Client: The site on this phytocyanin domain-containing protein from Nelumbo nucifera puts a polar loop beside a strand bearing a greasy methionine. How does a nanobody satisfy both?

The target sequence is MAKTQIYLFLFAVMGCILMSPSSSTFIHVVGGSFGWGIPDNTTFYQDWAKPRTFGVGDKLVFLYRTGVHDVLEVSQKDFKACTQNNVTAMHFAGPTILELTEPGDHYYYCGVGAHCEAGQKLKITVCNKLGSSGHHSHN

The starting nanobody is EVQLVESGGGLVQAGESLRLSCAASGSTSGIQVMGWYRQPPGKQREGVAAINNKNKEFYAESVKGRFAISKANAKNTVYLQMNSLRPEDTAVYYCKVTKGGKSYWGQGTQVTVSS

The two are predicted to dock like this:
């Protein structure tokens, strides 16, 4: 949909850019055409996410075959260590489609084998739309 | 190392219930997540339910409202209560535990639901 690129104001801190006046929500296919899998290098998902803006109401799509991968949402500590001490969500079926409902940092990885250690992990920062109060009635 | 022994599988009619048990032994301190997976005939293994250290329960959409996971920490045992069973629940059910980022699997127990 239309990205109204024109900033009204300031450059933002990395992660949360001033929200566009557009009422559109976006669907983000994690990893693009590669999908959700074991990447060739450990920075692949970080590099995929870096130029993107994620807002409340957007969706993430993790494309994978059920049984080969999964999607865990975890704490920052677990994300760094590829451990499961504080798992907040587990998704077993591919594709996994998640609506982003909370602003802030979110951490995902695949809990199969050593996939997390191999770089199958994603951090994003989710921004509020139109300031800090949420989104308009349009959906 | 963690050893897992499943029990409670069997043949039942649609609409009936079964309760699976999985007892963990060996080096069981530090278990992070315990869960159940199943492999239907001719299909890939799929997640069914899991429970974490904070007793938060996770379910596949296909079993929500019918299956319930629980654990007895003193026995290092996880249970799967399977109610309102359907023929599509027919599978080999595997116990899985996660410790230190590594996964341990049981040998599986057959559940067959006849129509």
């Amino acid at each position: 949909m239309a990205k109204t690129q024109i900033y009204l104001f300031l450059f933002a801190v990395m992660g949360c850019i001033l929200m566009s006046p557009s009422s559109s929500t976006f669907i983000h296919v994690v990893g693009g055409s590669f999908g959700w899998g074991i990447p060739d290098n450990t920075t692949f998902y970080q590099d995929w996410a870096k130029p993107r803006t994620f807002g409340v109401g957007d969706k993430l799509v993790f494309l994978y075959r059920t049984g080969v991968h999964d999607v865990l949402e975890v704490s920052q500590k677990d994300f760094k260590a590829c451990t499961q001490n504080n798992v907040t969500a587990m998704h077993f079926a591919g594709p996994t489609i998640l609506e982003l409902t909370e602003p802030g940092d979110h951490y995902y990885y695949c809990g199969v084998g050593a996939h997390c250690e191999a770089g199958q992990k994603l951090k994003i920062t989710v921004c509020n739309k139109l300031g800090s109060s949420g989104h308009h009635s349009h959906n | 190392e963690v050893q897992l022994v499943e029990s409670g599988g069997g043949l039942v009619q649609a609409g009936e219930s079964l309760r699976l048990s999985c007892a963990a032994s060996g080096s069981t301190s530090g278990i992070q997540v315990m869960g159940w997976y199943r492999q239907p005939p001719g299909k890939q293994r799929e997640g069914v339910a899991a429970i974490n250290n904070k007793n938060k329960e996770f379910y596949a959409e296909s079993v929500k409202g019918r299956f319930a996971i629980s654990k007895a920490n003193a026995k290092n045992t996880v249970y799967l209560q399977m109610n309102s069973l359907r023929p599509e629940d027919t599978a080999v059910y595997y116990c899985k535990v996660t410790k230190g980022g590594k996964s341990y699997w049981g040998q599986g127990t057959q559940v067959t639901v006849s129509s």

Consultant: The structures here are computed, so every effect on binding is a prediction too. Numbering runs sequentially along each chain, not by an antibody scheme.

At the start, the binder's Gln32 hydrogen-bonds to the backbone of target Gln84, a residue that binder Val33 and Thr98 also lean on. Binder Val33, Ala50 and Phe58 gather around target Met90, and framework Tyr37 meets target Phe92. From CDR2, Asn52 and Lys56 hydrogen-bond to the target backbone at Val87 and Thr88 respectively, and Lys54 bonds to target Asn86.

Client: How does the variant with Asn53Lys and Gly101Lys fare against the starting design?

Consultant: It is predicted to fare far better, and both substitutions carry forward. In CDR2, Asn53 grazes target Asn85, while Lys53 has no steady partner. In CDR3, Gly101 brushes target Cys82 and Gly113, while Lys101 lightly reaches Ala81, Cys82, Thr83 and Glu117. A positive charge near that glutamate may help, but neither substitution can be credited alone.

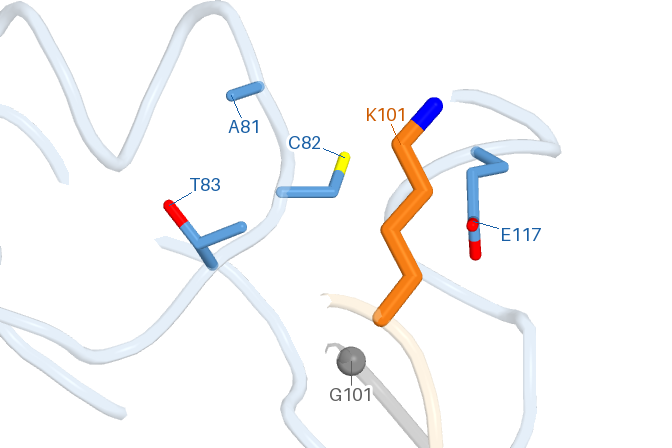
Gly101Lys beside target Ala81, Cys82, Thr83 and Glu117, with the old side chain gray, the new one orange and target residues blue. Only one of the repeated predictions is pictured each time, with dashes for its possible hydrogen bonds; the text goes by what most predictions agree on, which may be fewer bonds.

Client: Is Phe58Leu expected to enhance or reduce affinity?

Consultant: It is expected to reduce it sharply. Phe58, in CDR2, lies along target Val87, Thr88, Ala89 and Met90, and with leucine no reliable binding pose emerges. Leucine is hydrophobic too, but probably lacks the broad, flat face to cover that stretch.

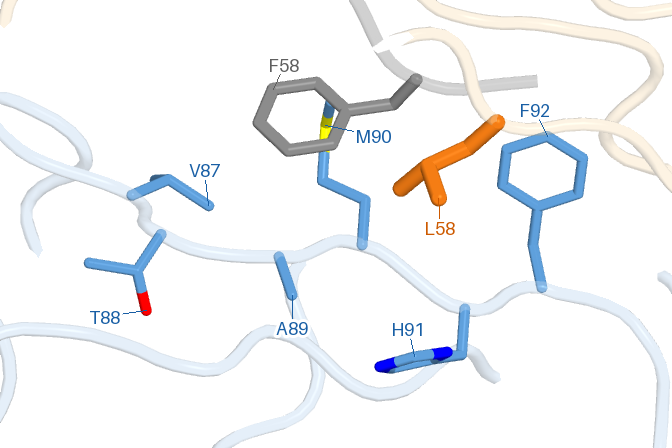
Phe58Leu beside target residues Val87 through Phe92.

Client: Is Gly100Lys better, worse or the same as the best design so far?

Consultant: Far worse, by prediction. Gly100 in CDR3 just skims target Thr83, and the lysine variant cannot be placed with confidence. There may be no room for a long side chain, or the loop may need glycine's backbone freedom.

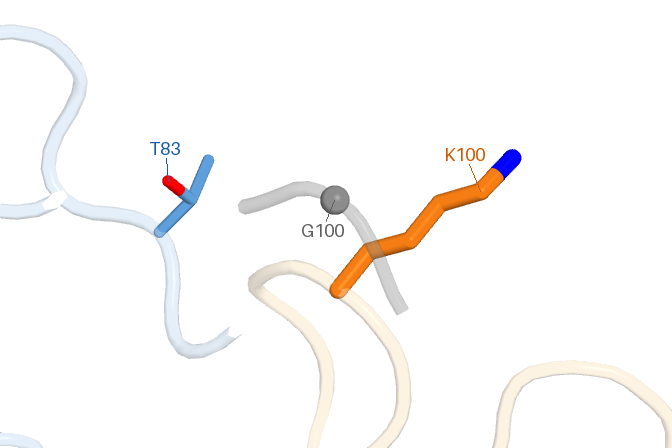
Gly100Lys beside target Thr83.

Client: How does Thr98Ser fare?

Consultant: Much worse in the model. Thr98 in CDR3 rests against target Gln84, whereas serine leaves the pose uncertain. Serine keeps the hydroxyl and drops the methyl, which suggests that threonine's shape matters.

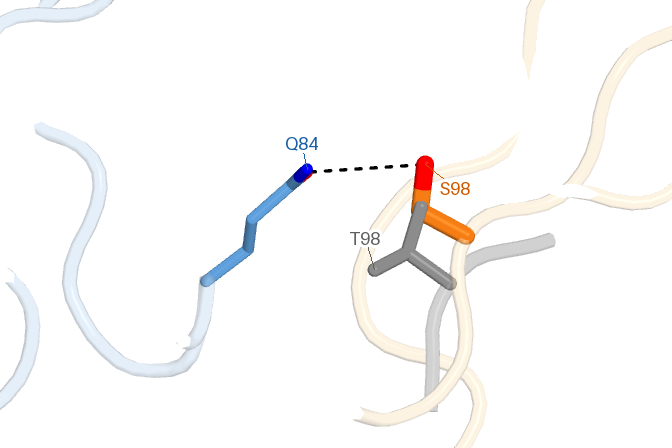
Thr98Ser beside target Gln84.

Client: Should Gln32Ser with Asn52Tyr raise or lower affinity?

Consultant: The pair is expected to lower it greatly. Gln32 in CDR1 packs against target Gln84 and Asn85, hydrogen-bonding to the former's backbone and to the latter. Asn52 now only grazes target Val87. The variant has no dependable pose. Serine may fall short, tyrosine may crowd the loop, or both.

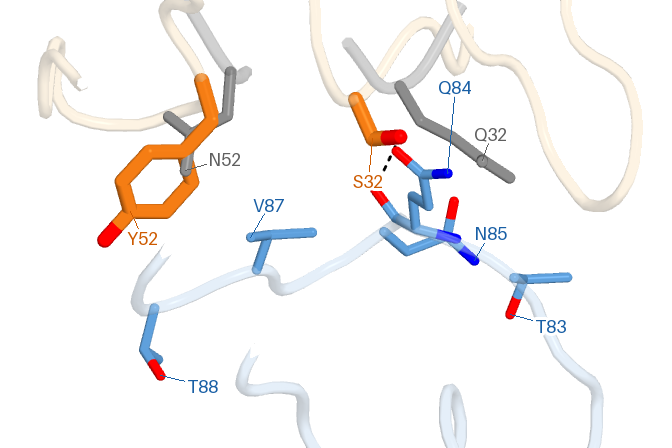
Gln32Ser and Asn52Tyr beside target Thr83, Gln84, Asn85, Val87 and Thr88.

Client: Does Val33Ile come out better, worse or the same?

Consultant: Far worse, as computed. In the best design so far, CDR1's Val33 sits against target Met90. Isoleucine keeps that contact and adds Gln84, so the contacts do not explain the loss.

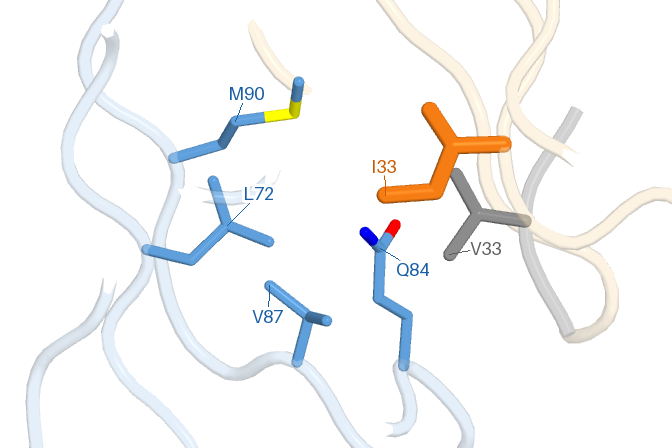
Val33Ile beside target Leu72, Gln84, Val87 and Met90.

Client: How do Thr98Ile and Gly100Tyr fare together?

Consultant: They are predicted to fare much worse. They replace the residues touching target Gln84 and Thr83, and no convincing pose results. Both add bulk beside a polar loop, and isoleucine also removes a hydroxyl, so either could be responsible.

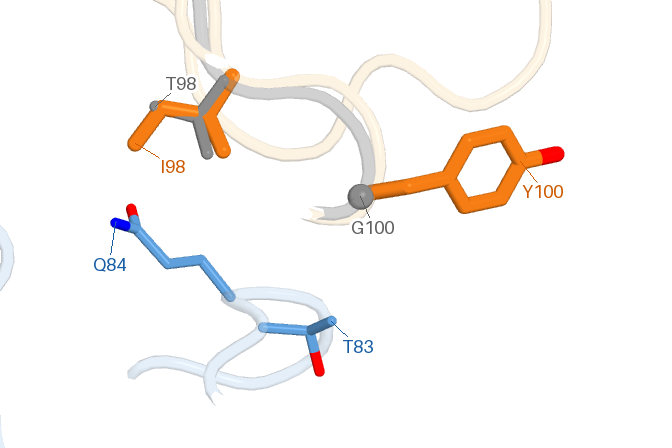
Thr98Ile and Gly100Tyr laid onto the earlier design's pose, beside target Thr83 and Gln84.

Client: Is Lys96His likely to strengthen or weaken binding?

Consultant: It is expected to weaken it considerably. Lys96 in CDR3 makes only glancing contact with target Gly111, yet histidine leaves the docking unresolved. So faint a contact hardly explains this, though lysine's reach or charge might matter.

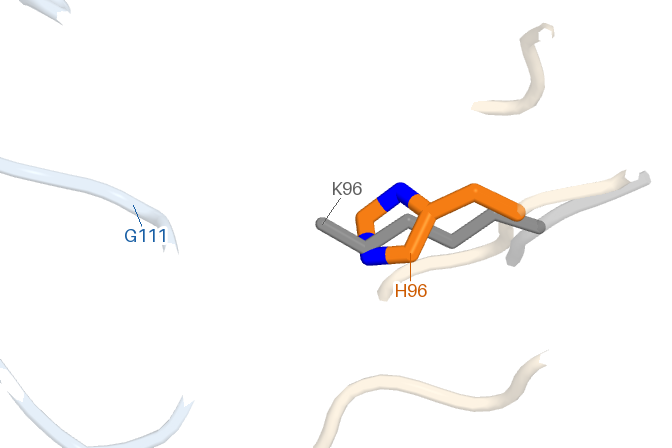
Lys96His beside target Gly111.

Client: Is Val33Tyr with Phe58Leu better, worse or the same?

Consultant: The prediction is far worse. Both original residues contact target Met90, and the variant finds no trustworthy pose. Phe58Leu does that alone, so we learn little about tyrosine except that it offers no rescue.

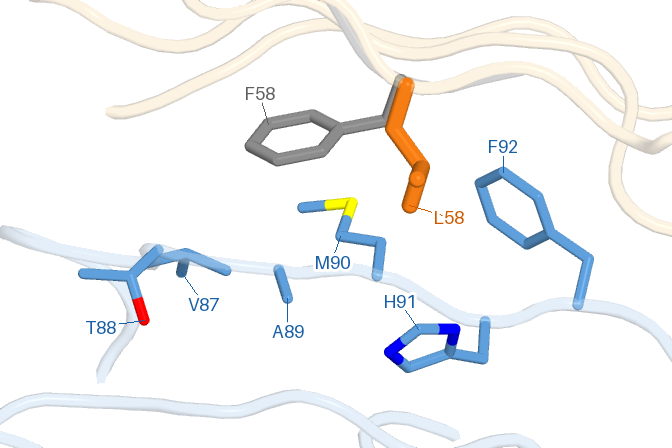
Phe58Leu laid onto the earlier design's pose, beside target residues Val87 through Phe92.

Client: How does Val33Asn with Asn52Thr compare with the best design so far?

Consultant: It fares much worse in the model. Val33's packing on target Met90 and Asn52's light touch on Val87 give way to an uncertain pose. A polar amide plausibly suits methionine poorly, but threonine's share is unknown.

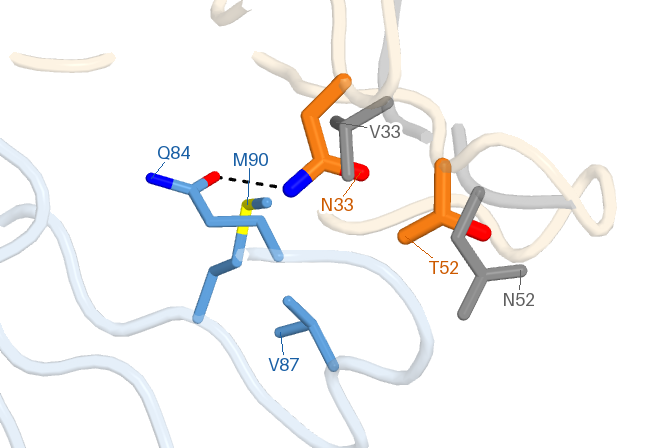
Val33Asn and Asn52Thr beside target Gln84, Val87 and Met90.

Client: Would Gln32Leu with Gly100Tyr enhance or reduce affinity?

Consultant: A large reduction is expected, with no reliable pose. Leucine's side chain cannot make glutamine's hydrogen bonds to target Gln84 and Asn85, and tyrosine puts a ring where glycine skims Thr83. Either could account for it.

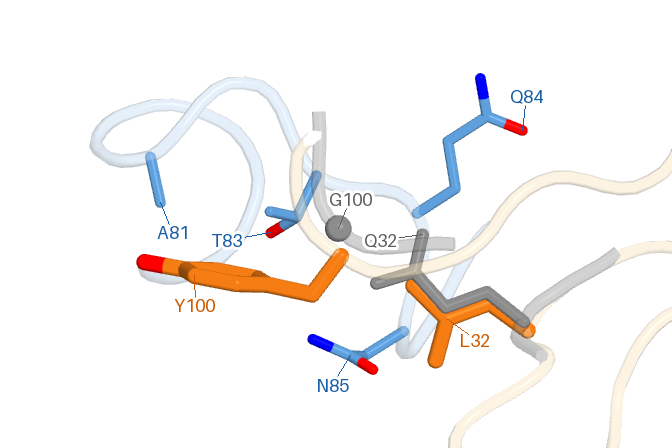
Gln32Leu and Gly100Tyr laid onto the earlier design's pose, beside target Ala81, Thr83, Gln84 and Asn85.

Client: Is Phe58His better, worse or the same?

Consultant: Far worse, the model says. Phenylalanine covers the target from Val87 to Met90, while histidine yields no settled pose. Its ring is smaller and more polar. Taken with leucine, this suggests the position needs both breadth and hydrophobicity.

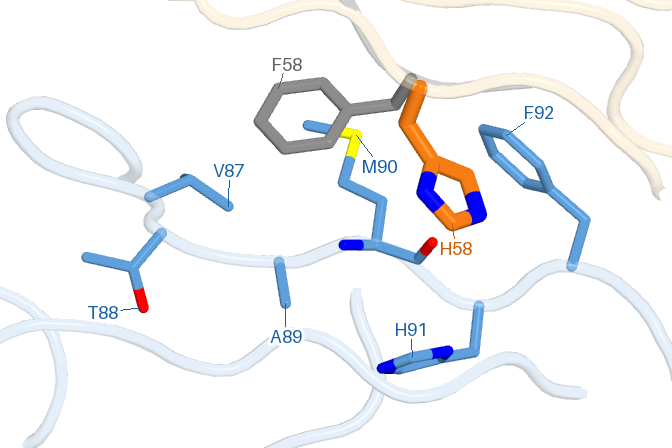
Phe58His beside target residues Val87 through Phe92.

Client: How does Ala50Val fare?

Consultant: It is predicted to fare much worse. Ala50 in CDR2 nestles against target Met90, and the valine variant cannot be docked with confidence. Two extra methyl groups probably overfill the space.

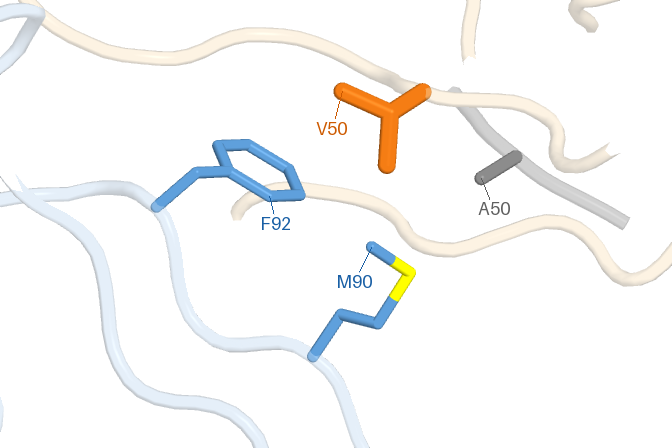
Ala50Val beside target Met90 and Phe92.

Client: Is Asn52Ser expected to raise or lower affinity?

Consultant: It is expected to raise it, and this variant becomes the best design so far. Asn52 grazes target Val87, serine makes no steady contact, and binder Gln32 loses its hydrogen bond to target Asn85. Those contacts do not explain the gain. Perhaps a small, unbranched side chain lets CDR2 settle more comfortably.

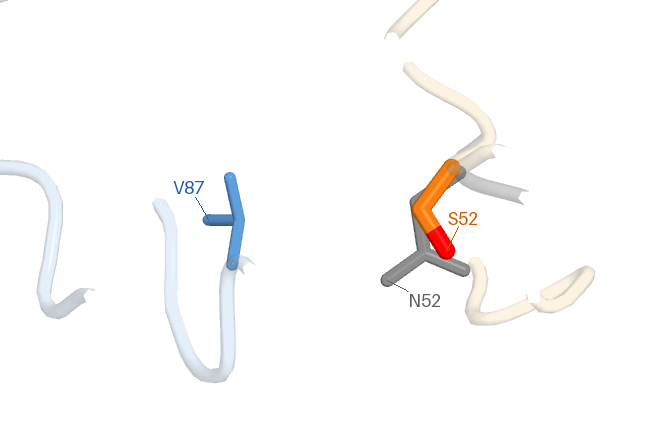
Asn52Ser beside target Val87.

Client: Is Gln32Arg better, worse or the same as that design?

Consultant: Far worse, by prediction. Arginine still packs against target Gln84 and Asn85 and gains a hydrogen bond to Asn85. However, the bond to Gln84's backbone disappears, as does the packing that binder Val33 makes on Gln84 in the Ser52 design. The fit around Gln84 seems to matter more than a bond to Asn85.

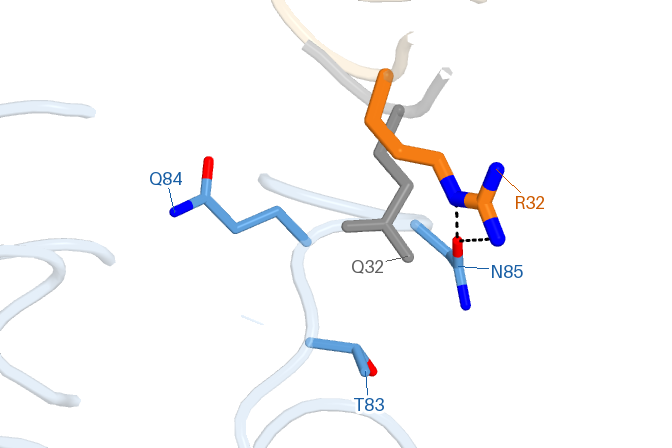
Gln32Arg beside target Thr83, Gln84 and Asn85.

Client: Which design is best overall?

Consultant: The one combining Asn52Ser, Asn53Lys and Gly101Lys. It is predicted to bind far better than the start, with a confidently modelled interface.

Its sequence is EVQLVESGGGLVQAGESLRLSCAASGSTSGIQVMGWYRQPPGKQREGVAAISKKNKEFYAESVKGRFAISKANAKNTVYLQMNSLRPEDTAVYYCKVTKGKKSYWGQGTQVTVSS

In this design, binder Lys53 hydrogen-bonds to target Asn85, Lys101 packs against Glu117, and Thr98 adds a hydrogen bond to Gln84. Framework Gln44 rests on target Gly67 and Val68.

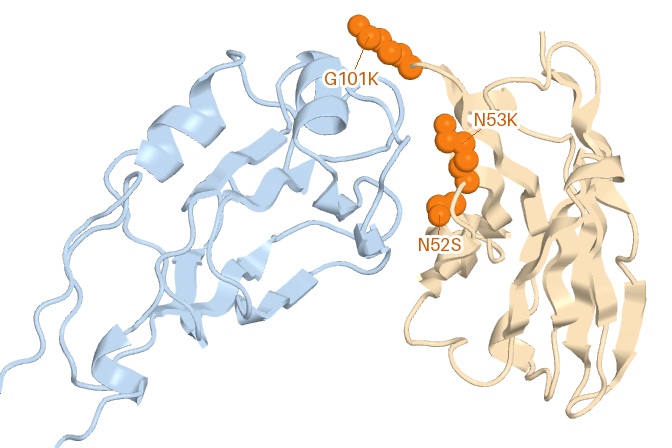
The whole final complex, with the target pale blue, the binder pale orange and side chains that differ from the start as orange spheres.

Client: So what does this target want from a binder?

Consultant: The predictions favor a close fit around target Gln84 and Met90. At Gln84, that means binder Gln32 for the backbone hydrogen bond and Thr98 for its compact, branched, polar shape. At Met90, it means a small Ala50, a modest hydrophobic Val33 and the broad ring of Phe58.

Around that core, they favor serine at binder position 52, lysines at 53 and 101 as a pair, and keeping Lys96 and Gly100. Binder Lys54 and Lys56 hydrogen-bond to target Asn86 and the Thr88 backbone, though no variant tests their importance.

They argue against extra bulk at binder positions 33, 50 and 100, a smaller side chain at 58 or 98, and giving up the Gln84 backbone bond. Even conservative substitutions in the core carry large predicted costs, while the modelled gains come at positions that only lightly touch the target before the change.